# Binding a pyridoxamine 5'-phosphate oxidase domain protein

How can a small protein cover an oily surface without leaving the neighbouring polar groups short of partners? That is the problem posed by this pyridoxamine 5'-phosphate oxidase N-terminal domain-containing protein from Thiotrichaceae, where leucines and aromatic rings lie among serines, amides and an aspartate.

Target sequence: MSNSPEQDFVTFKAKIKTLSLSTLTATGRPNISYAPFIEDENGCFYLFLSQLASHTQDLLNQPMASILLIEDEQDARQLFARQRISYDCDVSIVQSDEACYSDRLDKFEQSFGSIIPLLRSLPDFILFKLTPTEGRYVQGFGKAYQLTGGSLTELEHVSA

Starting 63-residue minibinder: LSENPKKDENGNYTEEEKKKYRKAYKKIFLDFFLEQGLTEEEFKEKIKNLDFIFDDAEKVLKE

All structures and outcomes here come from computational prediction, so real binding may differ.

The binder's first helix lies against target Leu52 and the stretch from Ser114 to Asp124, while its second reaches target Tyr34, Pro36 and Phe125. Mutations always refer to the binder. Each variant is compared with the parent, the best design so far.

## Phe32Arg

Q: What happens when Phe32, in the first helix, becomes arginine?

A: Predicted affinity is lower. The ring rests against target Ser114, Ile115 and Leu118, and with arginine the binder has no reliable placement. A flexible, charged side chain probably suits this largely nonpolar patch poorly.

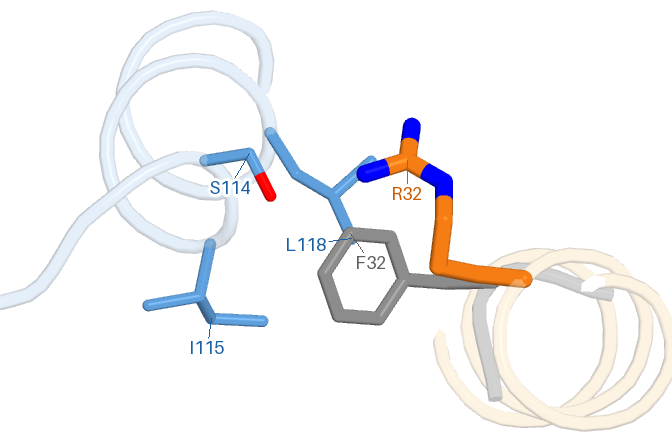
Phe32Arg is overlaid on the parent's pose near target Ser114, Ile115 and Leu118, with the old side chain gray, the new one orange and target residues blue. These views use one predicted model apiece and draw its polar contacts as dashes; only those that persist from model to model count as bonds in the text.

## Leu1Met and Asn12Phe

Q: What do the loop mutations Leu1Met and Asn12Phe do together?

A: The variant ranks about level with the parent. Phe12 keeps asparagine's contact with target Gln57 and adds Leu60 and Asn61, while Met1 gives up leucine's faint touch on target Pro123. Touching more surface need not improve a design.

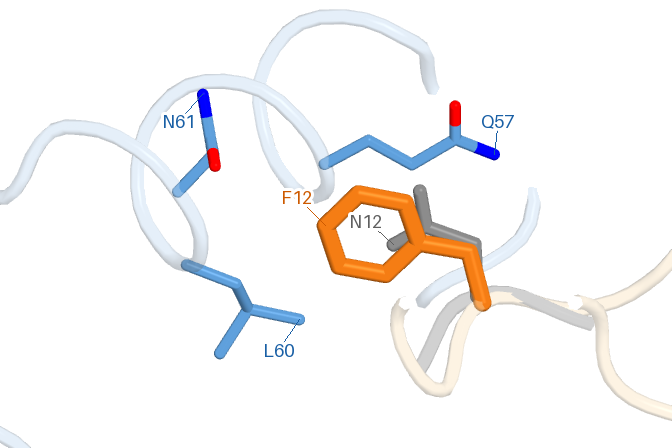
Asn12Phe is shown with target Gln57, Leu60 and Asn61.

## Tyr13Phe

Q: How does Tyr13Phe, which removes a hydroxyl from a loop residue, fare?

A: It is predicted to strengthen binding, and this variant becomes the parent. Both rings lie against target Gln51 and Asp124, so the contacts do not explain the gain. Perhaps the hydroxyl was shedding water without gaining a hydrogen bond in return.

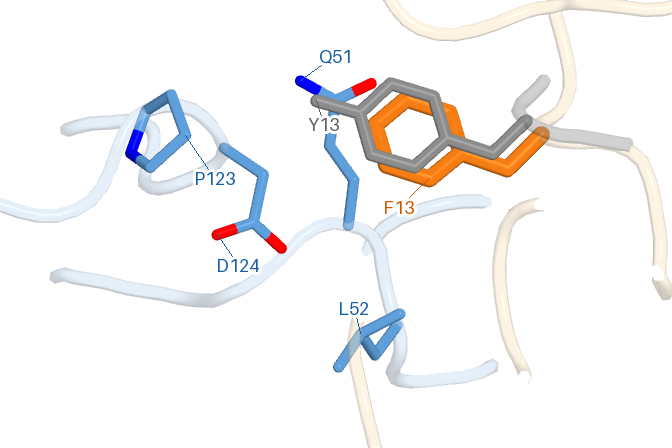
Tyr13Phe is shown with target Gln51, Leu52, Pro123 and Asp124.

## Phe52Asp

Q: What follows from Phe52Asp in the second helix?

A: The variant ranks far lower. Phe52 nestles against target Tyr34, Pro36 and Leu49, and its backbone hydrogen-bonds to target His55. With aspartate, the model cannot settle on a complex, plausibly because a short carboxylate covers little of this surface and is costly to bury.

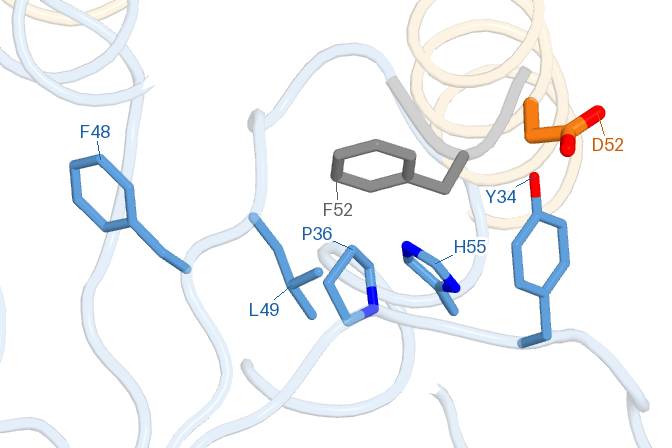
Phe52Asp is overlaid on the parent's pose beside target Tyr34, Pro36, Phe48, Leu49 and His55.

## Phe52Asn and Ile53Pro

Q: And if the neighbouring mutations Phe52Asn and Ile53Pro are combined?

A: Affinity is expected to fall sharply, and the binding arrangement becomes uncertain. Asparagine removes the ring, while proline replaces the isoleucine touching target Phe125 and may distort the helix. Either could be responsible.

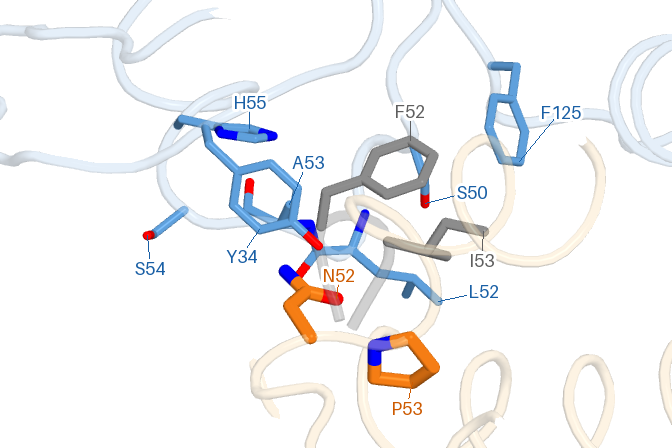
Phe52Asn and Ile53Pro are overlaid on the parent's pose near target Tyr34, Leu52, His55 and Phe125.

## Tyr21His

Q: What does Tyr21His do in the first helix?

A: It is predicted to weaken binding greatly. Tyr21 lies against target Leu52, Pro123 and Asp124, whereas the histidine variant cannot be placed with confidence. The smaller, more polar ring may cover the leucine and proline too poorly.

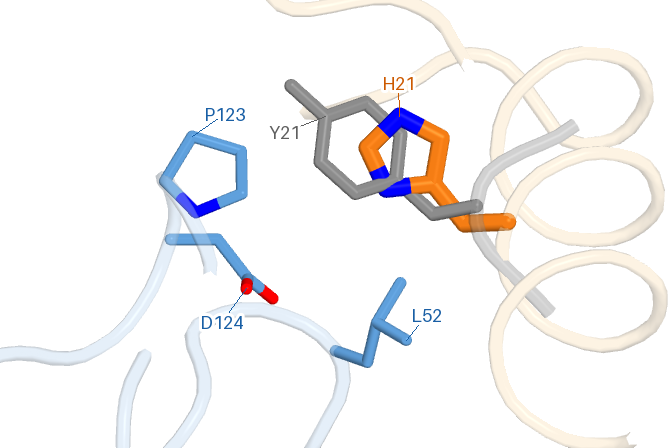
Tyr21His is shown with target Leu52, Pro123 and Asp124.

## Tyr25Lys and Phe52Val

Q: What comes of changing both helices, with Tyr25Lys and Phe52Val?

A: This pair ranks lower. Tyr25 touches target Leu52 and Leu122 and hydrogen-bonds to Asp124; lysine forms a salt bridge with that aspartate but leaves Leu52. Val52 keeps target Tyr34 and Pro36 while losing Leu49 and the backbone bond to His55.

Elsewhere, binder Asn4 gains hydrogen bonds to the target backbone at Pro123 and Asp124, while binder Asn12, Phe13 and Phe54 lose contacts. The new polar interactions apparently cannot make up for the combined losses.

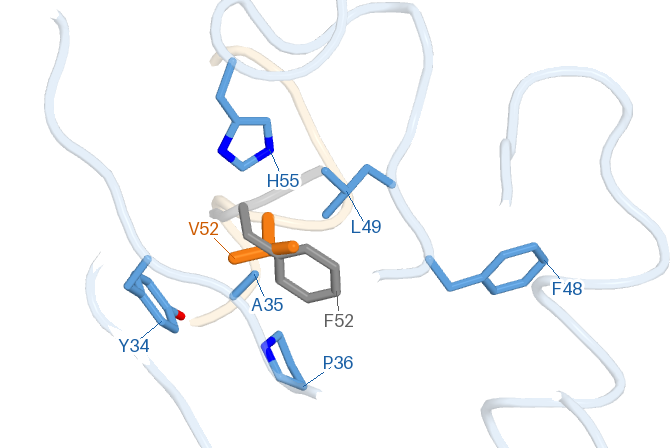
Phe52Val is shown with target Tyr34, Pro36, Leu49 and His55.

## Ile53Val

Q: What is the effect of shortening a second-helix side chain with Ile53Val?

A: Predicted affinity is essentially unchanged. Valine still reaches target Phe125, so the smaller branched group seems sufficient. Binder Asn49 gains a backbone hydrogen bond with target Tyr34, while binder Phe52 slips away from target Leu49.

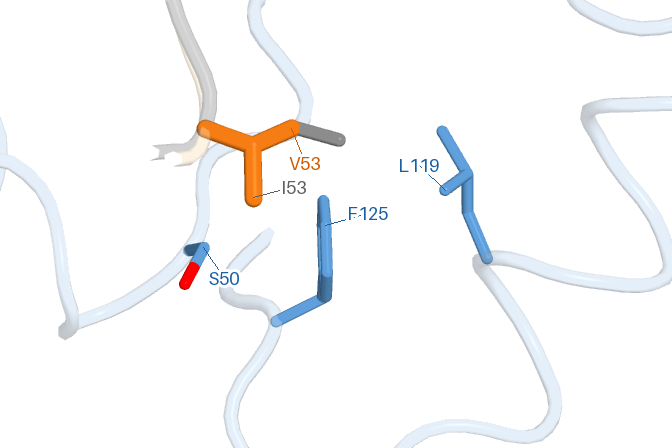
Ile53Val is shown with target Ser50, Leu119 and Phe125.

## Phe32Thr and Asn49Thr

Q: How does a threonine in each helix fare, through Phe32Thr and Asn49Thr?

A: The pair is expected to reduce affinity, and no dependable complex emerges. Asn49 only grazes target Tyr34 in the parent, so losing the ring against target Ile115 and Leu118 is the likelier cause, though this variant cannot separate the two.

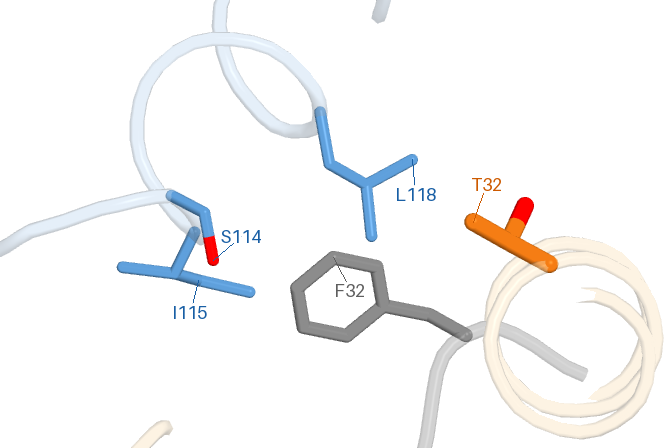
Phe32Thr is shown with target Ser114, Ile115 and Leu118.

## Leu1Phe

Q: What happens with Leu1Phe at the start of the chain?

A: The ranking hardly moves. Phenylalanine makes fuller contact with target Pro123 than leucine does, and binder Asn49 gains a backbone hydrogen bond with target Tyr34. A chain end may be too mobile for such packing to count for much.

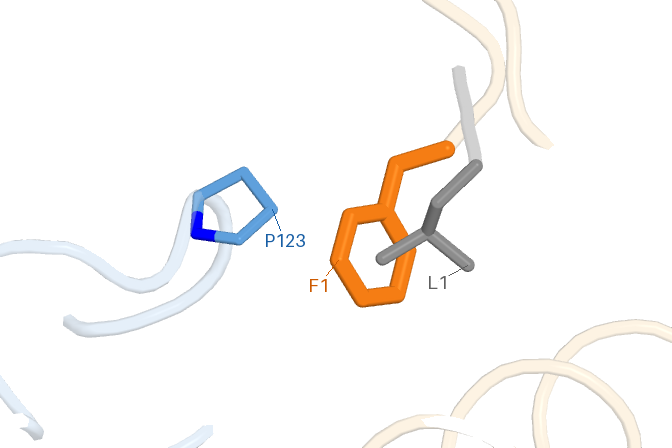
Leu1Phe is shown with target Pro123.

## Lys7Met

Q: What about removing a loop's charge with Lys7Met?

A: Binding is predicted to stay much the same. Lysine only brushes target Gln51 and methionine finds no lasting partner, although binder Leu1 settles against target Pro123. Position 7 appears peripheral.

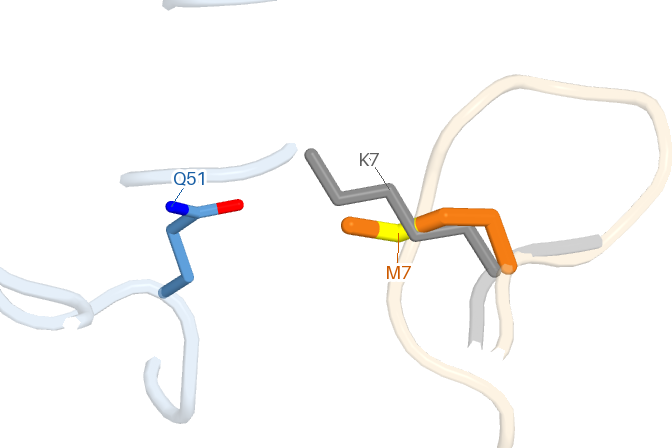
Lys7Met is shown with target Gln51.

## Phe13Asn and Phe32Leu

Q: Where do Phe13Asn and Phe32Leu leave the design?

A: It ranks far lower, with its position on the target unresolved. One ring is removed from target Gln51 and Asp124, another from Ser114, Ile115 and Leu118. Leucine remains hydrophobic, but this pairing cannot tell us whether it would serve alone.

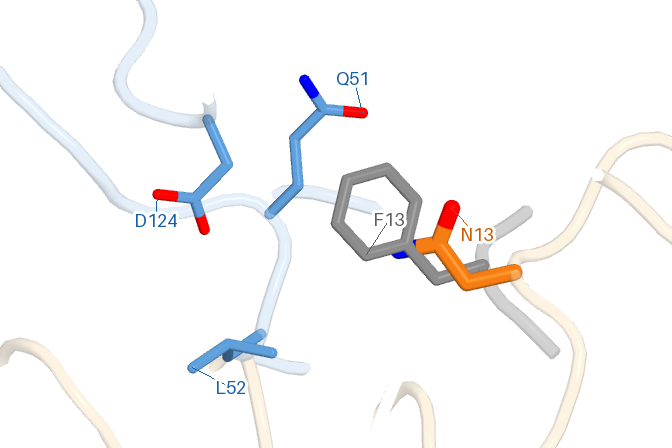
Phe13Asn is overlaid on the parent's pose near target Gln51, Leu52 and Asp124.

## Tyr25Phe and Ile53Val

Q: What results from two conservative mutations, Tyr25Phe and Ile53Val?

A: Predicted affinity is much lower, and the model loses confidence in the complex. Valine alone was tolerated, so suspicion falls on removing the hydroxyl that bonds to target Asp124, possibly compounded by the shorter side chain at position 53.

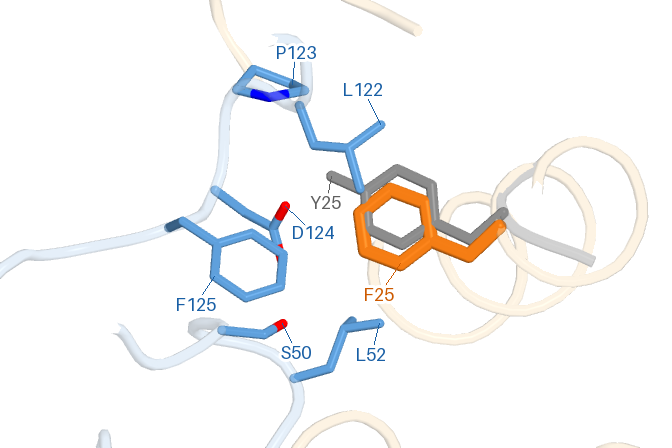
Tyr25Phe is shown with target Leu52, Leu122, Pro123 and Asp124.

## Phe13Ser and Tyr25Trp

Q: What if one side chain shrinks and another grows, as in Phe13Ser and Tyr25Trp?

A: The combination is predicted to weaken binding severely, leaving no trustworthy placement. Serine cannot cover target Gln51 and Asp124 as a ring does, and tryptophan lacks the hydroxyl and may crowd target Leu52 and Leu122. Their separate effects are unknown.

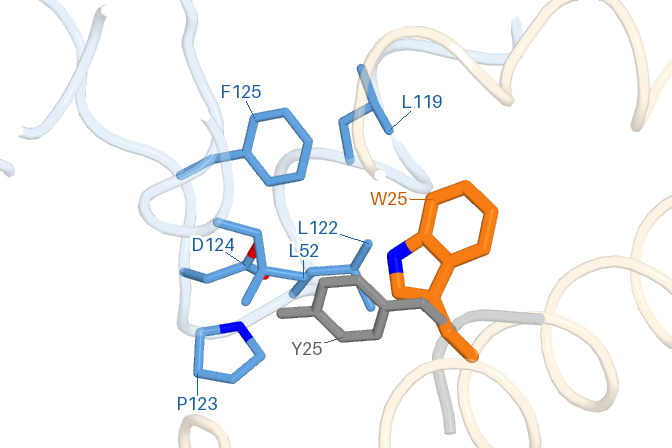
Tyr25Trp is shown with target Leu52, Leu119, Leu122 and Asp124.

## Tyr25Phe and Phe32Glu

Q: How do Tyr25Phe and Phe32Glu act together in the first helix?

A: This variant ranks far below the parent, and its docking is uncertain. It removes the hydrogen-bond donor for target Asp124 and substitutes a charge for the ring beside target Ile115 and Leu118. Both changes plausibly contribute.

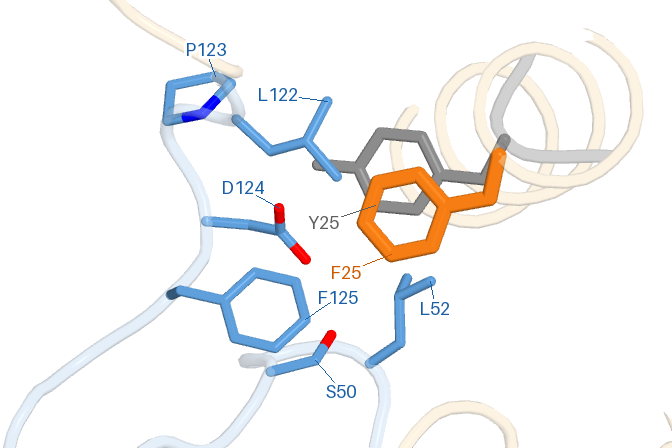
Tyr25Phe is shown with target Leu52, Leu122, Asp124 and Phe125.

## Tyr25Phe

Q: What does Tyr25Phe do on its own?

A: It is expected to reduce affinity, though less than when paired with Ile53Val or Phe32Glu. The ring still meets target Leu52, Leu122 and Asp124, but the hydrogen bond is gone. Binder Phe29 and Phe52 also lose touch with target Ile115 and Leu49 respectively, while binder Leu1 and Asn49 gain contacts.

The same mutation helped at position 13. The difference is probably that this hydroxyl has a hydrogen-bond partner.

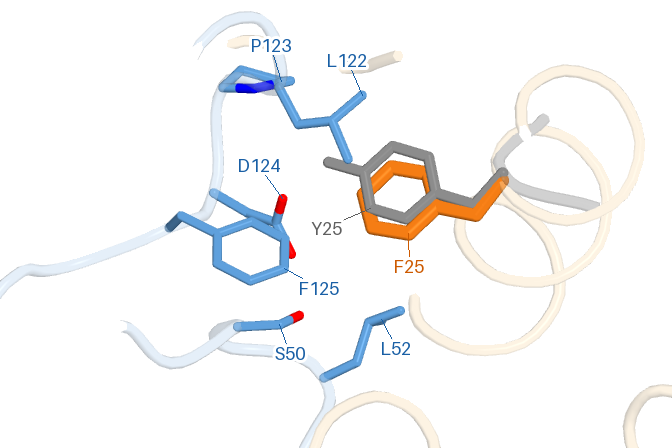
Tyr25Phe alone is shown with target Leu52, Leu122, Pro123 and Asp124.

## Asn12Gly and Phe52Trp

Q: What follows from Asn12Gly in the loop and Phe52Trp in the second helix?

A: Predicted affinity is far higher, and this variant becomes the parent. Tryptophan retains the contacts with target Tyr34, Pro36 and Leu49 and the backbone bond to His55, while glycine largely withdraws from target Gln57. Binder Asn10 gains a backbone hydrogen bond with target Asn61, and binder Ile53 and Leu1 reach target Leu119 and Pro123 respectively. Binder Phe29 loses target Ile115.

The larger ring may fill its site better, and glycine may let the loop bend more favorably. Neither is tested alone, so the credit belongs to the pair.

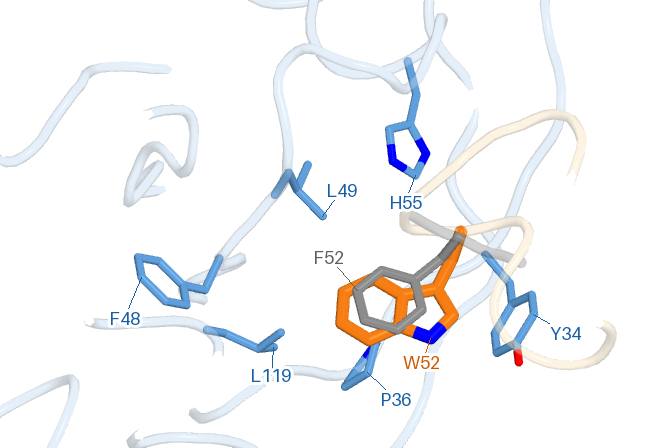
Phe52Trp is shown with target Tyr34, Pro36, Leu49, His55 and Leu119.

## Asn10Leu and Gly12Ser

Q: What do Asn10Leu and Gly12Ser do to that loop?

A: The variant ranks much lower. Leu10 reaches target Gln51, Leu60 and Ile126, but the backbone bond to Asn61 disappears, and Ser12 has no stable partner. Binder Trp52 gains target Leu119 as Ile53 loses it, and binder Leu1 and Tyr21 part from target Pro123 and Asp124 respectively. Asparagine and glycine both accommodate unusual backbone angles, so replacing them may reshape the loop and shift the interface.

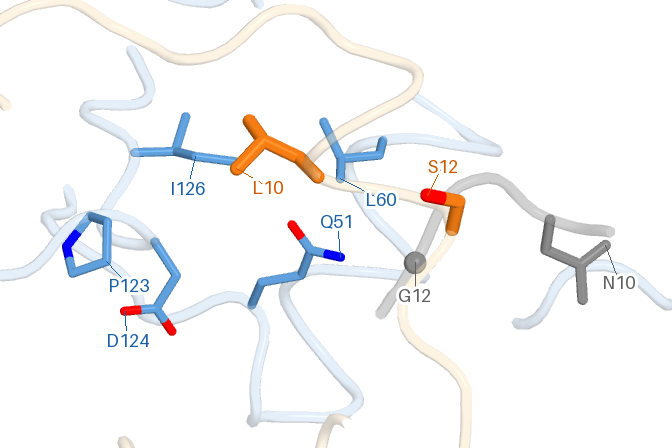
Asn10Leu and Gly12Ser are shown with the parent overlaid on the new pose, near target Gln51, Leu60 and Ile126.

## What this target wants from a binder

The best design carries Asn12Gly, Tyr13Phe and Phe52Trp. It ranks far above the start and has a confidently predicted interface.

Final sequence: LSENPKKDENGGFTEEEKKKYRKAYKKIFLDFFLEQGLTEEEFKEKIKNLDWIFDDAEKVLKE

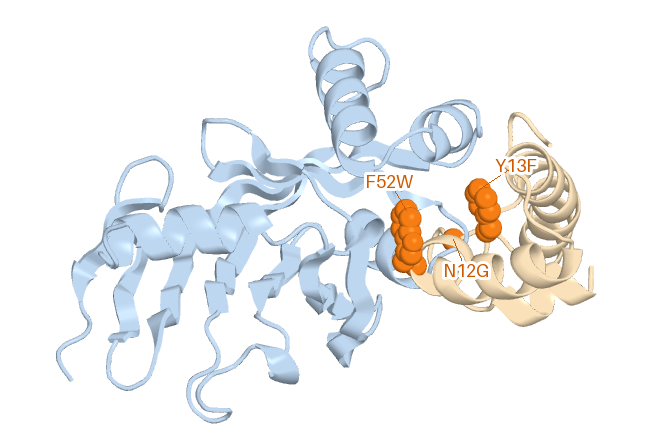
The final complex shows the target in pale blue and the binder in pale orange, with side chains that differ from the start as orange spheres.

The predictions favor aromatic coverage with well-placed hydrogen bonds. On the binder's first helix, that means Tyr21 against target Leu52 and Asp124, Tyr25 donating to Asp124, and Phe32 against Ile115 and Leu118. Binder Ile28 and Phe29 cover target Leu118 and Leu122, although neither is varied here.

On the second helix, the predictions favor a large aromatic at position 52 against target Tyr34, Pro36 and Leu49, and a branched hydrophobic residue at 53 against target Phe125. Just beyond, binder Asp55, also untested, hydrogen-bonds to target Ser54. The preferred loop holds Asn10 and Phe13, with Gly12 in the design that carries Trp52.

The predictions argue against charges at binder positions 32 and 52, histidine at 21, and removing the hydroxyl at 25. They give little reason to add hydrophobic surface at the margins, where extra contacts bring no computed gain.